The starting design was a nanobody (VHH) directed at Gar1, an H/ACA RNA-protein complex protein from the TACK group of archaea.

Target sequence: MKKLGIVLHKAKSGNIVVKGTEFFKPSLQVYDEKGKRVGFVIETFGPVASPYILVKPTTDRVRKLIGKTLYVKEVADSVEGKGN

Starting nanobody: QVQLVESGGGLVQAGGSLRLACIASGRPLSTYHVAWFRQAPGKEREFVAAIIAGVDLTYYGESVKGRFTISRDNAKNTVYLQMNRLKPEDTAVYFCAARPPGSRPDDIPEYYRFWGQGTQVTVSS

This is the structural model for those sequences.
């Protein structure tokens, strides 16, 4: 599991704003600290050095996520010839 | 598809205020990430501020944080930049830019598809 970032707050739309350190593709599944699926990535935006990640929740218990760290599963090899 | 026109620039004394407007036609700015960039003579474009489509988030460059405020008026299809406590170092051409949502940074000018012509701001000491 790779760290997505820390949940800042819920937007008016009901989506979750996460503060992270890198950009993530749309549609990546998002997990809580216990490995439970809680949503998926809609968009990464903001500063290149410290982006925001917008997550659409698939759980009703969004407020319990505020202040928590969220995660994604690492994608299969992204580099031909495979970095070690 | 969207055309942007900046207004509100001019000459002002240090410590003064100006309000820039980025007025759009063609499409609603509410569906775009909108940013202000500025360019002083002989320098590269510098990120000033952004307002993010779909969420009520704003983001500022370090040199203007606390002095400048970006806002959006969807009824007028306009994004504003309120500039307070202006300094001579704020002297530049100010550009409004817009891009559709996507997983891209907001502080990198190369990701912006639509640009205004710019408005000159001059701050005298």

Residues are numbered sequentially along each chain, not by an antibody scheme. All structures and binding effects described here came from calculation rather than experiment.

The nanobody sat over the target strand carrying Glu43, Thr44 and Phe45 and the following loop, Gly46 to Val48. Binder residues 102 to 107 in CDR3 ran along this stretch, hydrogen bonding mostly to its backbone. From CDR2, Ile52, Val55 and Leu57 gathered around target Phe45, while Tyr59 rested on target Pro47. His33 in CDR1 also met Phe45 and hydrogen bonded to target Glu43.

## Step 1: R99F

Binder Arg99, in CDR3, only grazed target Glu43 and Phe45. With phenylalanine there, predicted affinity fell, and the model could not place the nanobody reliably. Arginine may have offered a useful positive charge near Glu43 or supported the loop's shape.

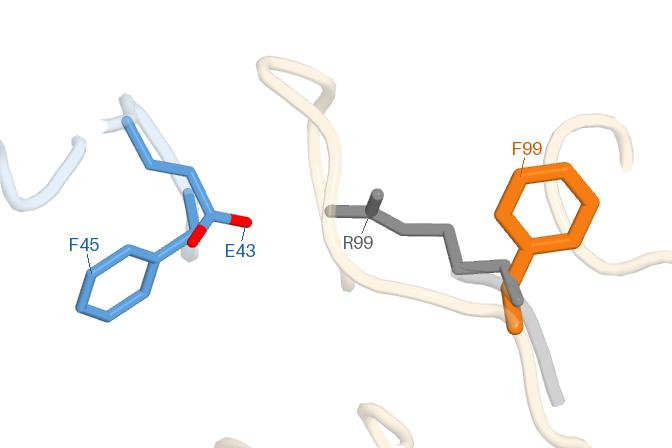
R99F beside target Glu43 and Phe45, with the old side chain gray, the new one orange and target residues blue. These views use one predicted model apiece and draw its polar contacts as dashes; some don't hold up in repeat predictions, and the text doesn't count them.

## Step 2: R99H

The same arginine, at the fringe of Glu43 and Phe45, became histidine. This was disfavored by the calculation, again without a dependable pose. Both rings lack arginine's reach and steady charge, which may explain the shared result.

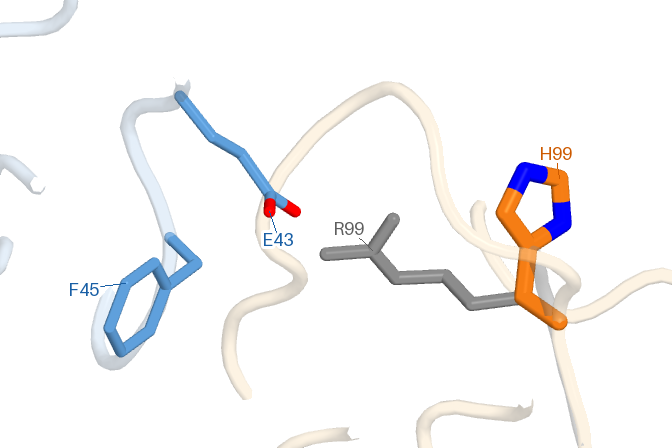
R99H laid onto the earlier design's pose, with target Glu43 and Phe45.

## Step 3: I108V

Ile108 in CDR3, which brushed target Val48, was shortened to valine. Computed binding stayed about level, and the substitution was not kept. Valine made no lasting contact with the target, suggesting that the original touch contributed little.

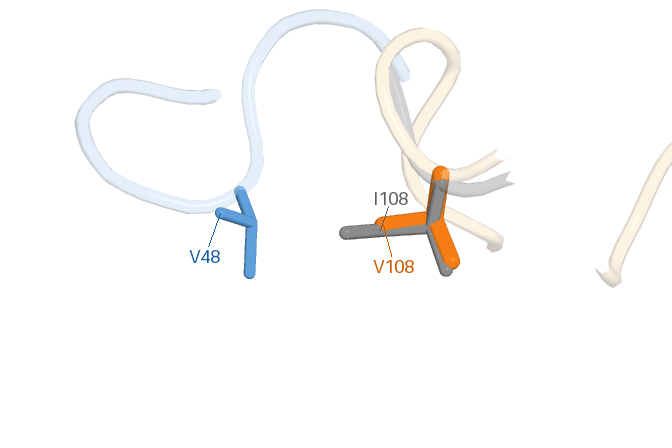
I108V near target Val48.

## Step 4: P101I

Isoleucine replaced CDR3 Pro101, a residue in marginal contact with target Glu43. The modelled interaction hardly changed, so proline stayed. Isoleucine was just as peripheral, and the loop apparently did not depend on proline's rigidity here.

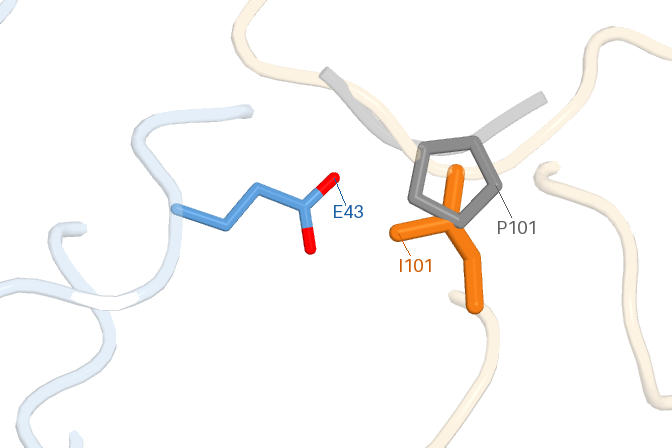
P101I near target Glu43.

## Step 5: L57A

Leu57 in CDR2 lay against target Val17, Phe45 and Tyr52 before being cut back to alanine. Predicted affinity was about the same, and leucine was retained. Alanine only skimmed Phe45. Binder His33 lost its contact with that ring, and Arg104 its backbone bond to target Thr44. Binder Tyr59 now reached Phe45, perhaps offsetting the losses.

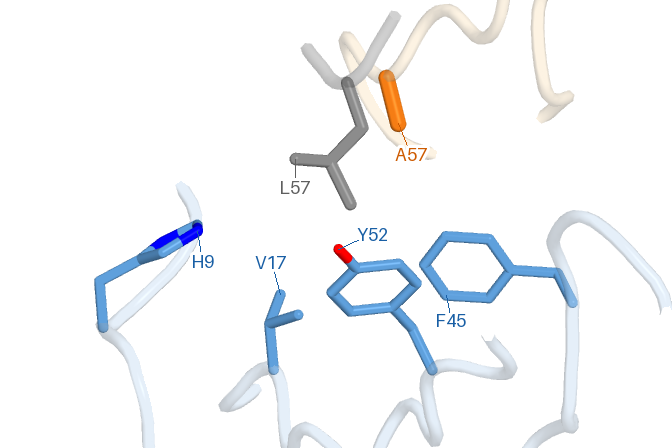
L57A with target His9, Val17, Phe45 and Tyr52.

## Step 6: P105Y

Pro105 in CDR3, nestled against target Phe23 and Val48, became tyrosine. The modelled interaction got stronger, making this the best design so far. Tyrosine kept both partners and extended to target Pro47 and Pro51. Binder Ser103 gained contact with Glu43, while His33 lost its hydrogen bond there. A broad aromatic ring plausibly covered this nonpolar patch better than proline.

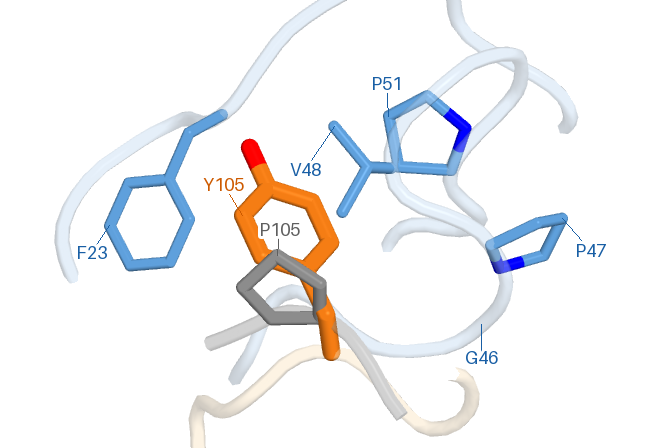
P105Y among target Phe23, Gly46, Pro47, Val48 and Pro51.

## Step 7: D106L

Asp106 in CDR3 sat against target Gly46 and hydrogen bonded to its backbone through both main chain and side chain. Putting leucine there sent computed binding sharply down. No trustworthy pose emerged. Leucine's side chain cannot hydrogen bond, probably a serious loss beside exposed backbone.

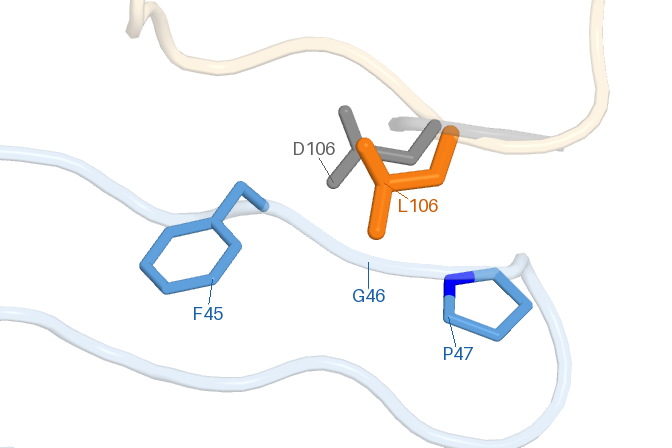
D106L with target Phe45, Gly46 and Pro47.

## Step 8: D106E

Glutamate was tried in place of the same Gly46-bound aspartate. By the model, the nanobody was far less likely to bind, and its placement was again uncertain. Charge alone was evidently insufficient: the extra methylene probably carried the carboxylate past its hydrogen-bonding position.

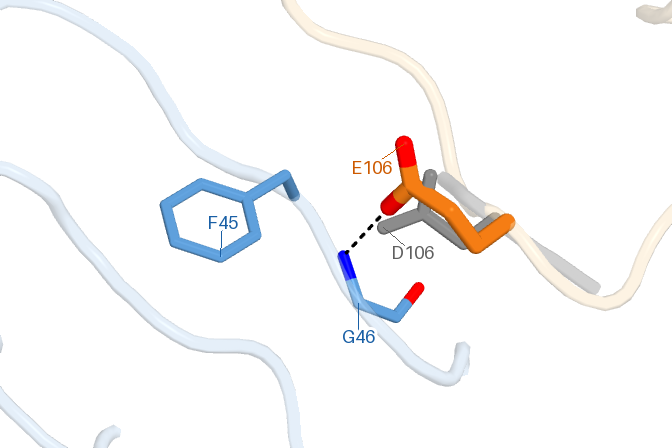
D106E with target Phe45 and Gly46.

## Step 9: R104G

Arg104 in CDR3, which met target Thr44 through a bond between their backbones, was reduced to glycine. Predicted affinity rose, and the substitution was carried forward. The backbone bond survived, although binder Ser103 drew away from Glu43, and Tyr105 from Pro47 and Pro51. The contacts do not explain the gain; glycine may have let the loop bend with less strain.

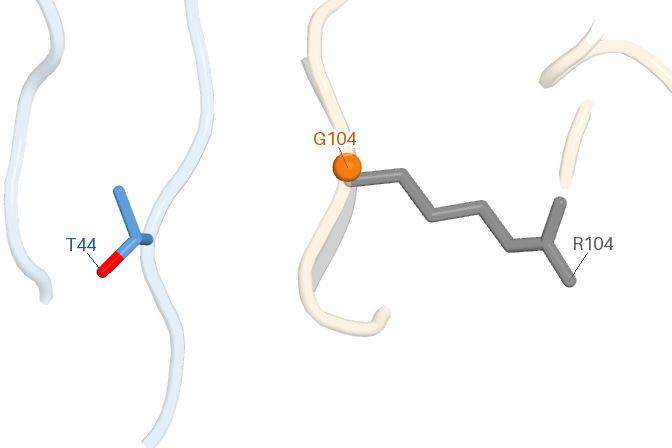
R104G beside target Thr44.

## Step 10: D106N

Asp106, still bonded to target Gly46, was exchanged for its neutral counterpart, asparagine. Computed binding went down, so aspartate remained. Asparagine reproduced the Gly46 interactions, and binder Tyr105 regained Pro51. Matching aspartate's length and polarity seemingly preserved the pose, while the missing charge may have weakened the hydrogen bonding.

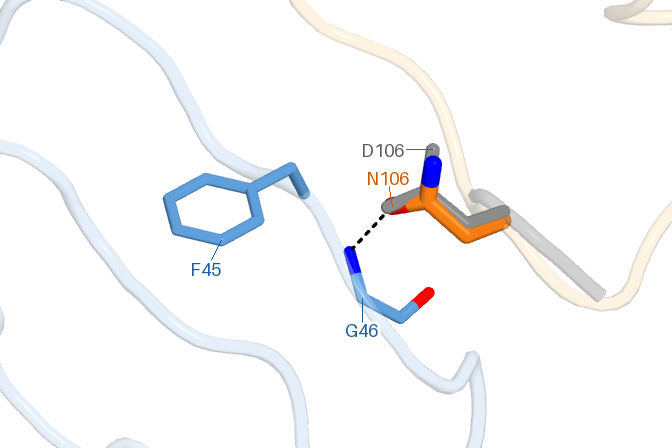
D106N with target Phe45 and Gly46.

## Step 11: G54S, Y105P and I108T

In the best design so far, CDR2 Gly54 lightly touched target Ala11, Lys12 and Ser13, Tyr105 leaned on Val48, and Ile108 had no consistent partner. Changing them together to serine, proline and threonine made the modelled interaction weaker.

Ser54 grazed Ala11, Pro105 met Phe23 and Val48, and Thr108 brushed Val48. Binder Val55 gained a hydrogen bond to target His9 and contact with Leu54, and Leu57 reached Val17, while Ser103 left Phe23. Undoing the tyrosine from step 6 was a plausible cause, but this step did not isolate it.

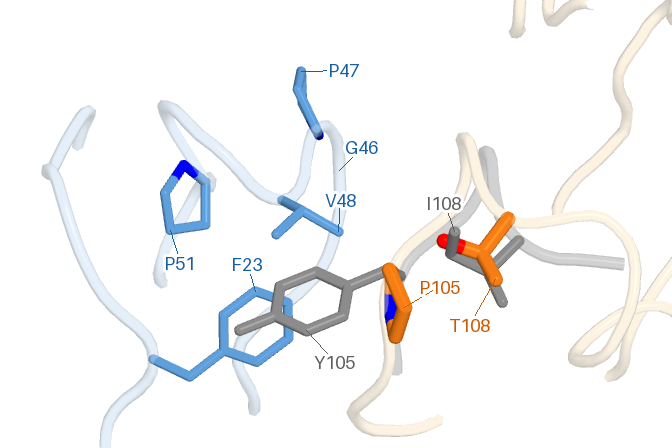
Y105P and I108T with target Phe23, Gly46, Pro47, Val48 and Pro51.

## Step 12: Y105L

Tyr105, resting on target Val48, was replaced by leucine. The calculation strongly disfavored this. Leucine still met Val48, and the binder even gained a His33 hydrogen bond to Glu43 and a Leu57 contact with Val17. The contacts leave the drop unexplained, though it suggests that tyrosine's flat ring or hydroxyl mattered beyond simple hydrophobicity.

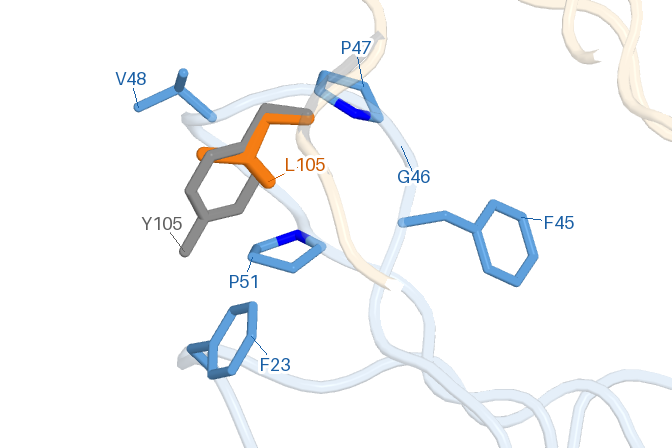
Y105L with target Phe23, Phe45, Gly46, Pro47, Val48 and Pro51.

## Step 13: I52P, Y59W and D106N

In CDR2, Ile52 contacted target Phe45, and Tyr59 lay across target Gly46, Pro47 and Tyr52. In CDR3, Asp106 was bonded to Gly46. With proline, tryptophan and asparagine in their respective places, predicted affinity rose greatly, and this became the best design so far.

Pro52 still met Phe45, Trp59 added Phe45 to tyrosine's partners, and Asn106 kept the Gly46 bonds. Binder His33 recovered its hydrogen bond to Glu43. Since D106N alone had been disfavored, the CDR2 pair was the likelier source of the gain. Tryptophan may have covered more nonpolar surface and proline may have stiffened the loop, but neither was tested alone.

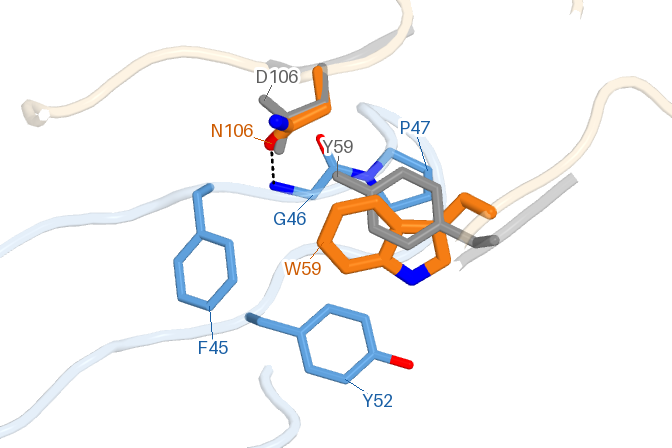
Y59W and D106N with target Phe45, Gly46, Pro47 and Tyr52.

## Step 14: S103R

Ser103 in CDR3 touched target Phe23 and hydrogen bonded to the backbone of Thr44. Arginine at this position lowered computed binding. It lost both interactions and only skimmed Glu43. Binder Gly104 also lost its bond to Thr44 and His33 its contact with Phe45, although Tyr105 reached Pro47. The long side chain probably could not fit where serine had tucked against the strand.

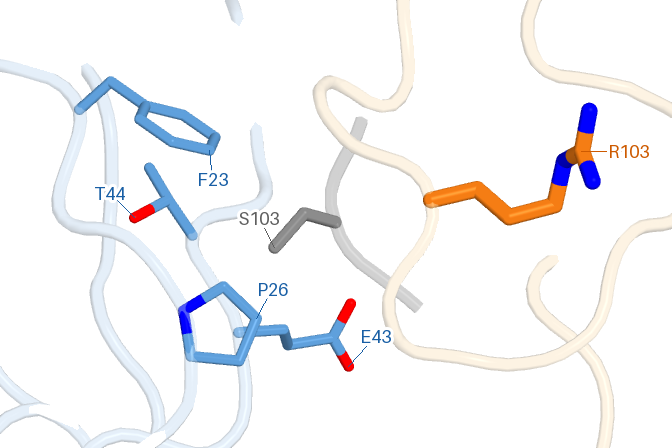
S103R with target Phe23, Pro26, Glu43 and Thr44.

## Step 15: G104F

Gly104, joined backbone to backbone with target Thr44, was changed to phenylalanine. The model rated this variant less likely to bind. The bond persisted and binder Ser103 gained contact with Glu43, but the ring found no partner. As with the original arginine, a bulky side chain apparently added nothing and may have restricted the loop.

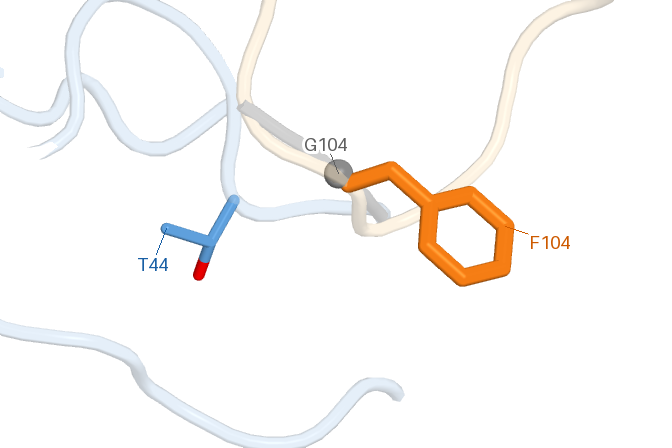
G104F beside target Thr44.

## Step 16: L57F, G102R and Y105P

Binder Leu57 lay against target Phe45 and Tyr52, the backbone of Gly102 hydrogen bonded to Glu43, and Tyr105 met Val48. They became phenylalanine, arginine and proline, and the modelled interaction got much weaker.

Phe57 left Phe45, contacting target His9, Val17 and Tyr52. Arg102 lost the hydrogen bond and merely grazed Glu43 and Thr44, while Pro105 met Phe23 and Val48. Contacts also vanished between binder His33 and Phe45, Val55 and Val17, and Ser103 and Phe23. Any of the substitutions could have contributed.

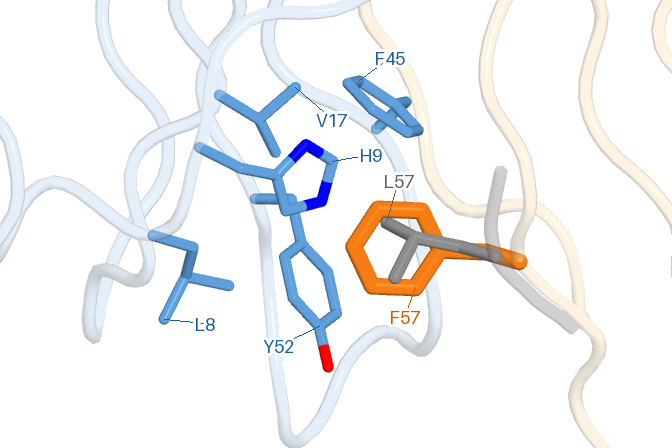
L57F with target Leu8, His9, Val17, Phe45 and Tyr52.

## Step 17: Y105P

This time Tyr105, on target Val48, was returned to proline by itself. Predicted affinity fell steeply. Proline touched Phe23 as well as Val48, and binder Asp107 gained contact with Val48, while Ser103 lost Phe23. Having more partners did not help, consistent with the site preferring tyrosine's shape. This substitution alone could have accounted for the decline in step 16.

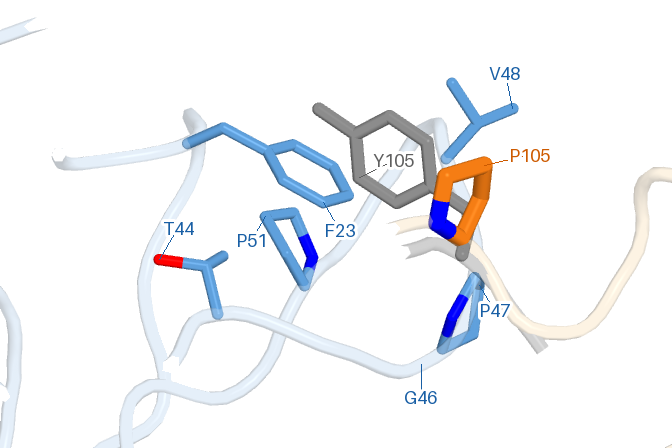
Y105P with target Phe23, Thr44, Gly46, Pro47, Val48 and Pro51.

## Step 18: G102E

Gly102 in CDR3, whose backbone hydrogen bonded to target Glu43, became glutamate. Computed binding was essentially unchanged, and glycine was kept. Glutamate lost the bond and only brushed Glu43 and Thr44. The bond therefore seemed dispensable, and the new charge may have pointed into solvent.

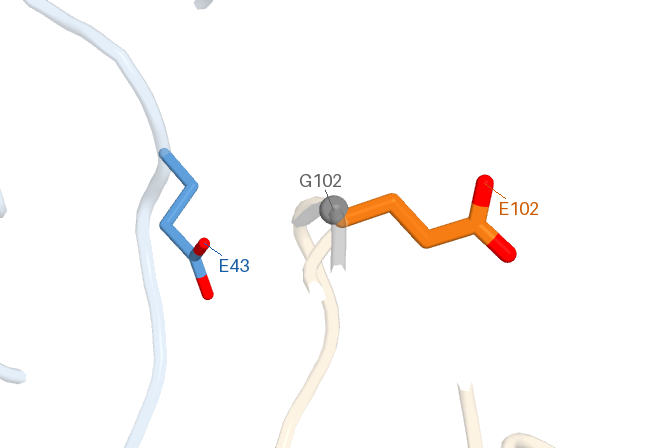
G102E near target Glu43.

## The final design

The best design overall came from step 13 and carried I52P, Y59W, R104G, P105Y and D106N. Its predicted affinity was far higher than that of the start, and its interface was modelled with confidence.

Final sequence: QVQLVESGGGLVQAGGSLRLACIASGRPLSTYHVAWFRQAPGKEREFVAAIPAGVDLTWYGESVKGRFTISRDNAKNTVYLQMNRLKPEDTAVYFCAARPPGSGYNDIPEYYRFWGQGTQVTVSS

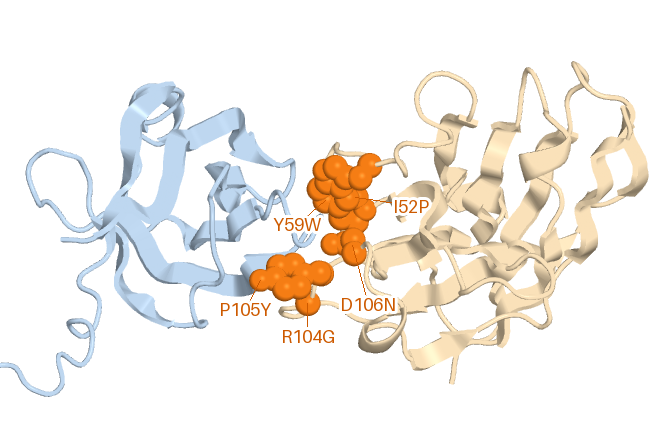
The final complex, with the target pale blue, the binder pale orange and side chains that differ from the start as orange spheres.

## What this target wants from a binder

The predictions favor a CDR3 that follows the target backbone from Thr44 to Val48, hydrogen bonding through binder positions 103, 104, 106 and 107. Serine suits 103, glycine suits 104, and tyrosine suits 105 beside target Val48. Position 106 calls for a short polar side chain against Gly46: aspartate did better in the direct comparison, although asparagine was part of the best design.

They also favor nonpolar cover from CDR2 over target Phe45, Pro47 and Tyr52, with Pro52 and Trp59 supported only as part of a combination. Binder His33 links Phe45 and Glu43, but was never varied. Positions 57, 101, 102 and 108 each tolerated the single substitution tried.

By the model, the things to avoid are phenylalanine or histidine in place of Arg99, bulk at 103 or 104, proline or leucine at 105, and leucine or glutamate at 106.